# A minibinder along the strands of a Lachnospira eligens acyltransferase

Target, an acyltransferase from Lachnospira eligens: MYISKHCGICIANNGYICLGENNKIGESIDLTAKNNSEIRFGNKVQVRRSGKIYACDFWGINIEKGTTFCKYLYMDSEKSQIYIGEDCMFSHYVKLNVGSHRLINKNDGTDITNPAKVLRSNIEWFRK

Starting design, a 63-residue minibinder: QSREIFLRQPGDNRILIKAEAKTKKGRVFSVEKIVPTSEFSAEVLVETIDELYDKLKEKLKRN

The site combines target strands, bearing Ile9, Ile11 and Tyr16 through Leu19, with neighboring loops. The binder's first strand pairs with this surface, its Ile5 and Leu7 forming backbone hydrogen bonds to target Leu19 and Ile17. Binder Arg3 makes a salt bridge with target Glu21, while the binder's Phe40 loop and helix reach target Ile9 and Ile3.

All structures and outcomes here come from computation, not from measurement. Each mutant is compared with the reference, the best design up to that point.

## The middle of the paired strand

Ile5Leu leaves predicted binding unchanged. Leucine keeps the backbone bond to target Leu19 and adds side-chain packing against it, while the binder's helix gains contact with target Lys5 and Cys7. These additions bring no evident benefit, and the starting design remains the reference.

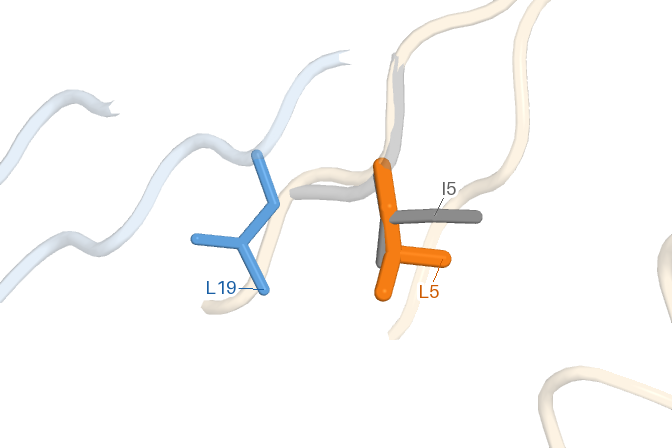
Ile5Leu beside target Leu19, with the old side chain gray, the new one orange and target residues blue. Dashes in these pictures mark polar contacts in a single prediction; the discussion ignores those that don't recur across predictions.

Glu4Gln + Ile5Pro is expected to reduce affinity sharply. Glu4 originally rests on target Cys18, but the mutant cannot be placed reliably. Proline lacks the amide hydrogen used in strand pairing and may disrupt the bond to target Leu19, although neither edit is tested alone.

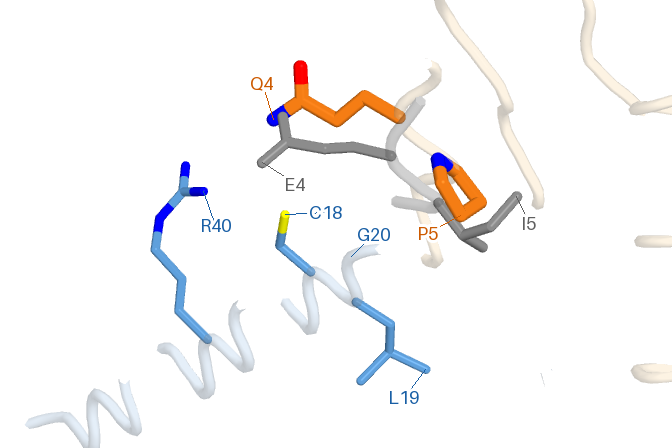
Glu4Gln + Ile5Pro laid onto the earlier pose, with target Cys18, Leu19, Gly20 and Arg40.

Leu7Asp is predicted to be highly damaging. Leucine lies against target Ile11 and Ile17, whereas the aspartate mutant finds no convincing position. A carboxylate between these hydrocarbon side chains would give up water without gaining a polar partner.

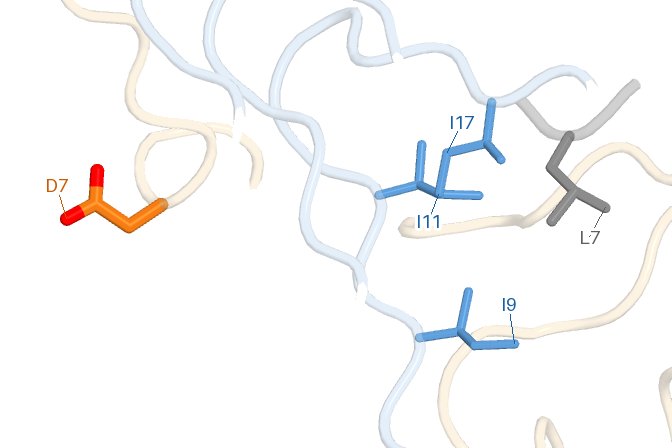
Leu7Asp laid onto the earlier pose, with target Ile9, Ile11 and Ile17.

With Leu7Phe + Leu45Val, predicted binding is greatly reduced. Phenylalanine retains leucine's contacts and also reaches target Ile9 and Leu19. In the helix, Leu45 grazes target Ile3 and Ile9, and valine only Ile3. The ring may fit poorly despite its reach, or the shorter helix residue may be responsible.

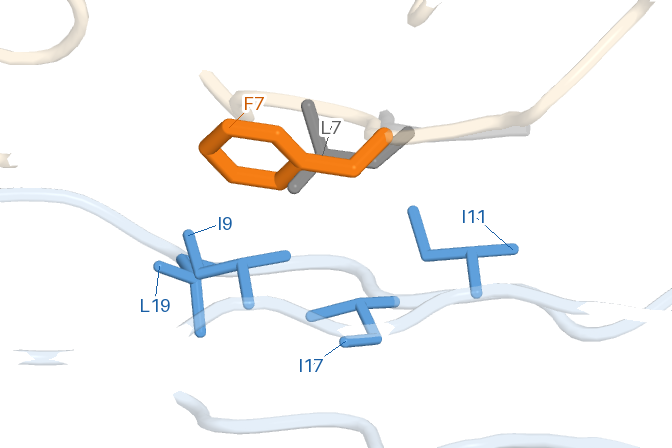
Leu7Phe among target Ile9, Ile11, Ile17 and Leu19.

Ile5Met is predicted to weaken binding severely. The backbone bond to target Leu19 survives. Elsewhere, binder Gln9 loses its packing on target Ile11, while binder Ile15 and Ala42 gain contacts. These shifts do not explain so large a loss.

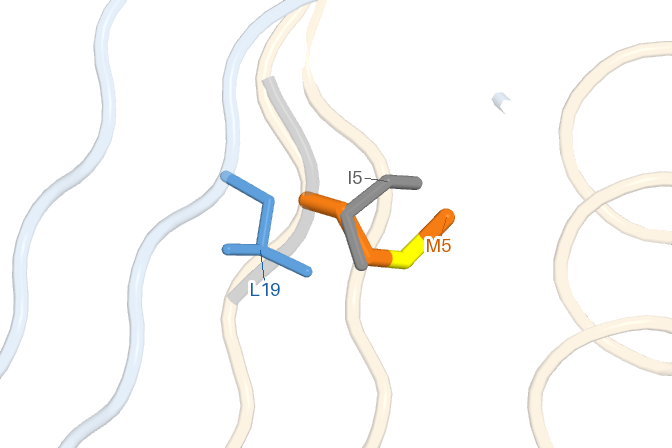
Ile5Met next to target Leu19.

Phe6Trp + Phe40Glu is expected to reduce affinity greatly. In the reference, Phe6 covers target Tyr16 and Cys18, and Phe40 meets target Ile9; the mutant has no dependable pose. Either extra bulk on the strand or a charge beside a nonpolar patch could be the cause.

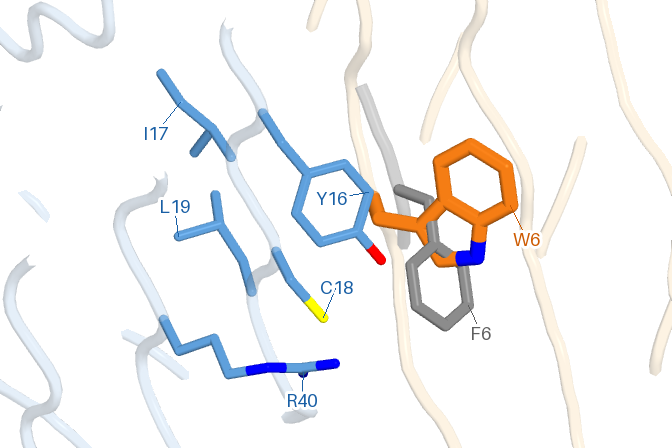
Phe6Trp with target Tyr16, Ile17, Cys18, Leu19 and Arg40.

Leu7Ala is predicted to be very damaging, and its placement is uncertain. A methyl group can hardly replace leucine's packing on target Ile11 and Ile17. Together with the aspartate and phenylalanine mutants, this suggests that position 7 needs a nonpolar side chain of about leucine's size. The starting design is still the reference.

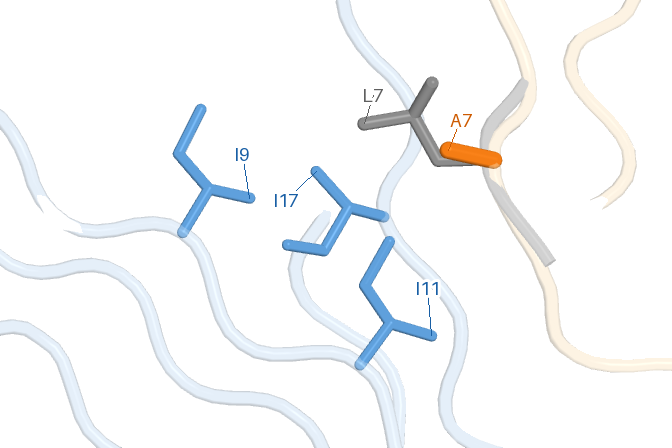
Leu7Ala with target Ile9, Ile11 and Ile17.

## The Asn13 loop and the Tyr16 face

Gln9Asp + Val46Ile is predicted to strengthen binding. Like glutamine, Asp9 touches target Ile11 and hydrogen-bonds to the backbone of target Asn13, but it adds a backbone bond to target Gly15. In the helix, the longer Ile46 keeps target Ile3 and also reaches Lys5. Binder Ile15 gains target Ile11, and binder Ala42 gains target Lys5 and Cys7. Extended strand pairing and fuller helix packing may both contribute, and both edits enter the reference.

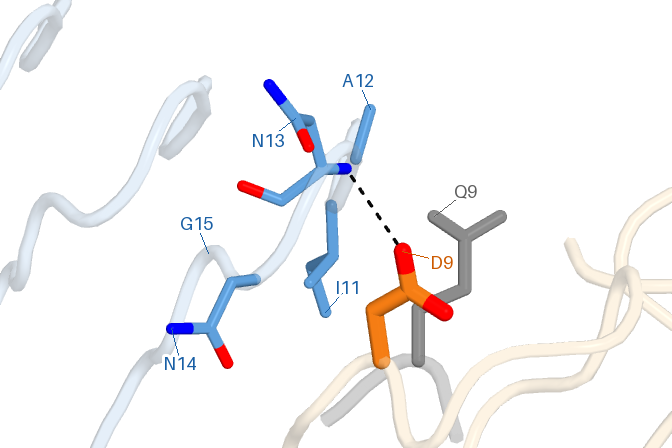
Gln9Asp beside target Ile11, Ala12, Asn13, Asn14 and Gly15.

Phe6Ile is expected to enhance affinity. Isoleucine keeps the contact with target Tyr16 but gives up Cys18, and binder Phe40 now reaches target Ile11. A beta-branched residue suits a strand, and the smaller side chain may let the binder settle differently. This edit is carried forward.

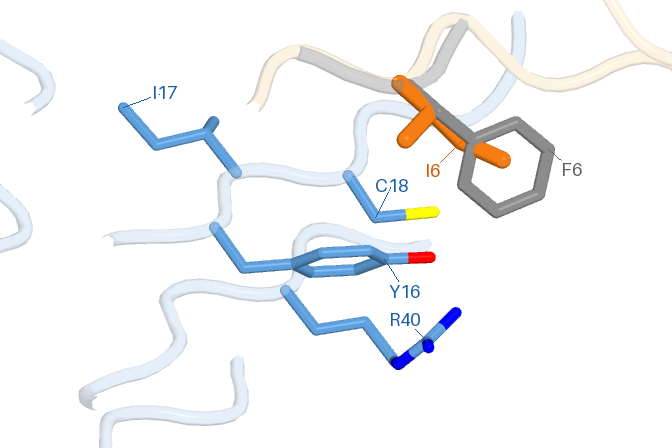
Phe6Ile with target Tyr16, Ile17, Cys18 and Arg40.

## The surface around Cys18 and Arg40

Glu4Arg + Pro10Ile is predicted to be advantageous. In the current reference, Glu4 touches target Cys18 and forms a salt bridge with target Arg40. Arginine keeps the first contact but puts like charges close together, so electrostatics there does not explain the gain. Neither residue at position 10 contacts the target consistently, though replacing proline might regularize the end of the strand. The mutant becomes the reference, with the credit undivided between its edits.

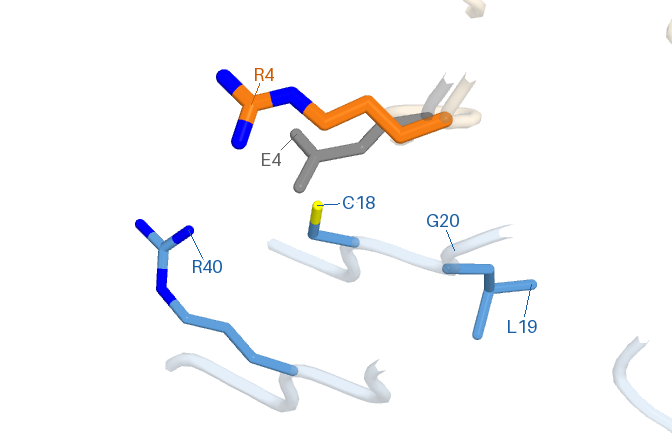
Glu4Arg near target Cys18, Leu19, Gly20 and Arg40.

Arg4Lys is predicted to be tolerated, with no clear gain or loss. Lysine also lies against target Cys18, without the close approach to target Arg40. That charge proximity therefore seems to cost little, and the reference keeps arginine.

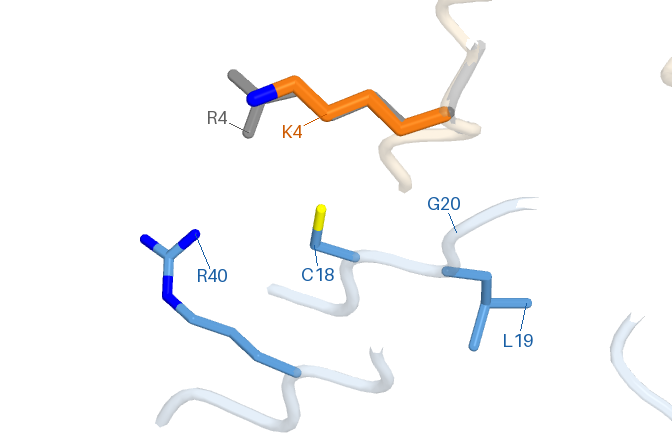
Arg4Lys near target Cys18, Leu19, Gly20 and Arg40.

## The strand ends and the Ile9 patch

For Ile6Leu + Asp9Asn, predicted binding is reduced. Leu6 touches target Cys18 as well as Tyr16. In this reference, Asp9 packs against target Ile11, Ala12 and Asn14, and bonds to the backbones of Asn13, Asn14 and Gly15. Asparagine stays against Ile11 and Ala12 but trades those bonds for one to the Ile11 backbone. The lost network is a plausible cause, though the leucine may share responsibility.

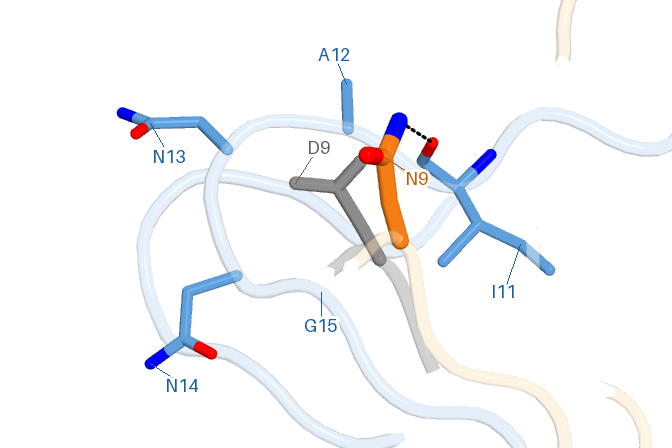
Asp9Asn beside target Ile11, Ala12, Asn13, Asn14 and Gly15.

Arg4His + Leu45Gln is expected to reduce affinity steeply. Histidine retains target Cys18 and, like lysine, avoids the close charge pairing with target Arg40. Gln45 turns leucine's glancing contacts into packing and a backbone hydrogen bond at target Ile9. Meanwhile, binder Phe40 loses target Ile11, and binder Ala42 loses target Lys5 and Cys7. The new polar contact may pull the helix out of position, but the two edits are not separated.

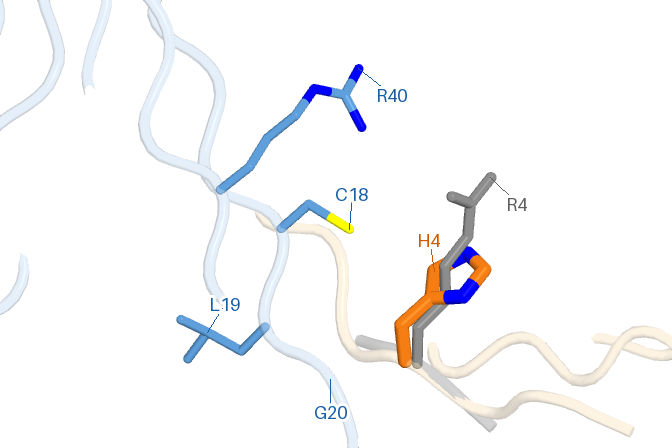
Arg4His near target Cys18, Leu19, Gly20 and Arg40.

Asp9Tyr + Phe40Trp is predicted to weaken binding. Tyrosine spreads over target Ile11 through Asn14 and keeps the Gly15 backbone bond, but loses the bonds to Asn13 and Asn14. Trp40 stays on target Ile9 and bonds to its backbone, yet both it and binder Ile15 lose target Ile11. The larger rings apparently do not make up for these losses.

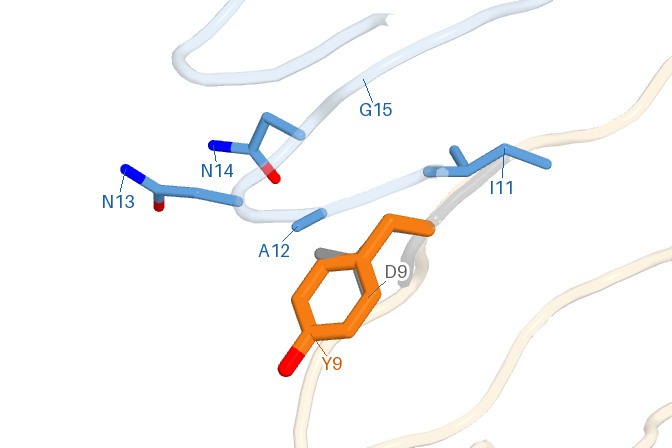
Asp9Tyr beside target Ile11, Ala12, Asn13, Asn14 and Gly15.

Arg3Asp + Phe40Tyr is predicted to be strongly damaging. Asp3 preserves the packing and backbone hydrogen bond at target Glu21, but replaces the salt bridge with neighboring negative charges. Tyr40, like tryptophan, bonds to the backbone of target Ile9 and leaves Ile11. Binder Ile6 and Leu45 gain packing, while binder Ala42 loses target Cys7. Repulsion and the shifted ring could each contribute.

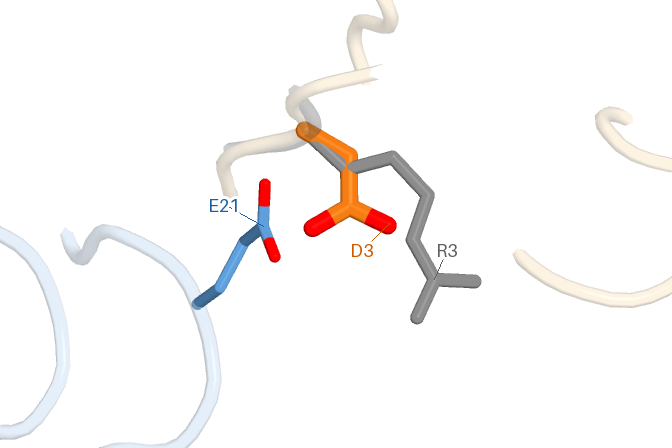
Arg3Asp facing target Glu21.

Ile6Leu + Asp9Gln is expected to reduce affinity. Leu6 again adds target Cys18. Glutamine keeps target Ala12 and the Asn13 backbone bond but loses Ile11, Asn14 and Gly15, and binder Phe40 also loses target Ile11. A short carboxylate seems to suit this loop best, although every replacement of Asp9 comes with a second edit. The reference is unchanged.

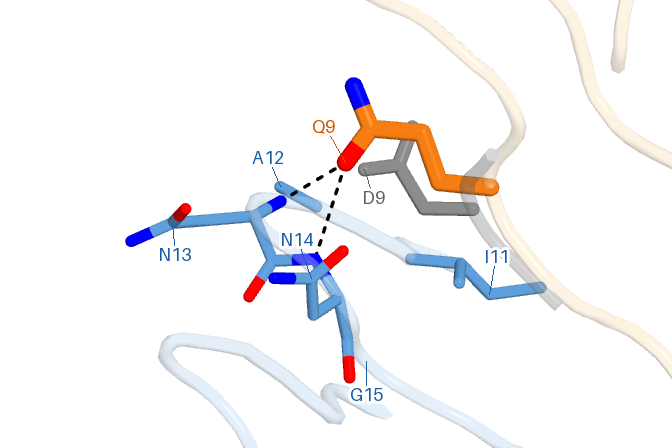
Asp9Gln beside target Ile11, Ala12, Asn13, Asn14 and Gly15.

## The whole interface

The best design carries Glu4Arg + Phe6Ile + Gln9Asp + Pro10Ile + Val46Ile. Its interface is modelled with confidence, and its predicted binding is greatly improved over the start.

Final sequence: QSRRIILRDIGDNRILIKAEAKTKKGRVFSVEKIVPTSEFSAEVLIETIDELYDKLKEKLKRN

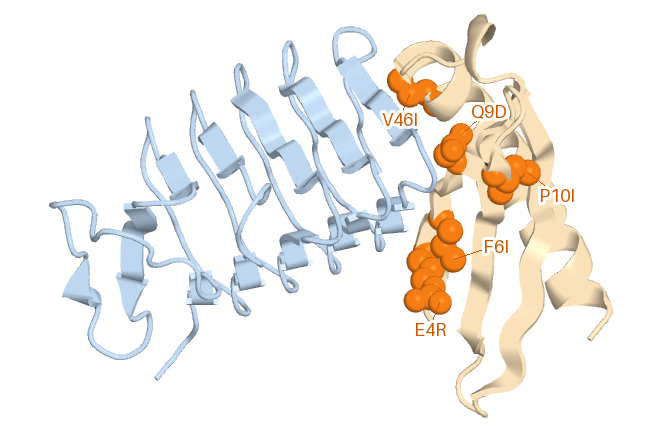
The final complex, with the target pale blue, the binder pale orange and side chains that differ from the start as orange spheres.

The predictions favor a binder strand paired through positions 5, 7 and 9 to target Leu19, Ile17 and Gly15. They prefer isoleucine or leucine at 5, leucine at 7 against target Ile11 and Ile17, and isoleucine at 6 on target Tyr16. Arginine and lysine serve equally at 4.

With less certainty, because the evidence comes from paired edits, they favor arginine at 3 facing target Glu21, aspartate at 9 bonding to the target's Asn13 loop, and isoleucine at 10. The same applies to phenylalanine at 40 across target Ile9 and Ile11, leucine at 45, and isoleucine at 46 against target Ile3 and Lys5.

The predictions argue against methionine at 5 and a tiny or acidic residue at 7. More tentatively, they disfavor proline at 5, an aromatic ring at 7, negative charge at 3, and hydrogen bonds to target Ile9 gained at the expense of packing on Ile11.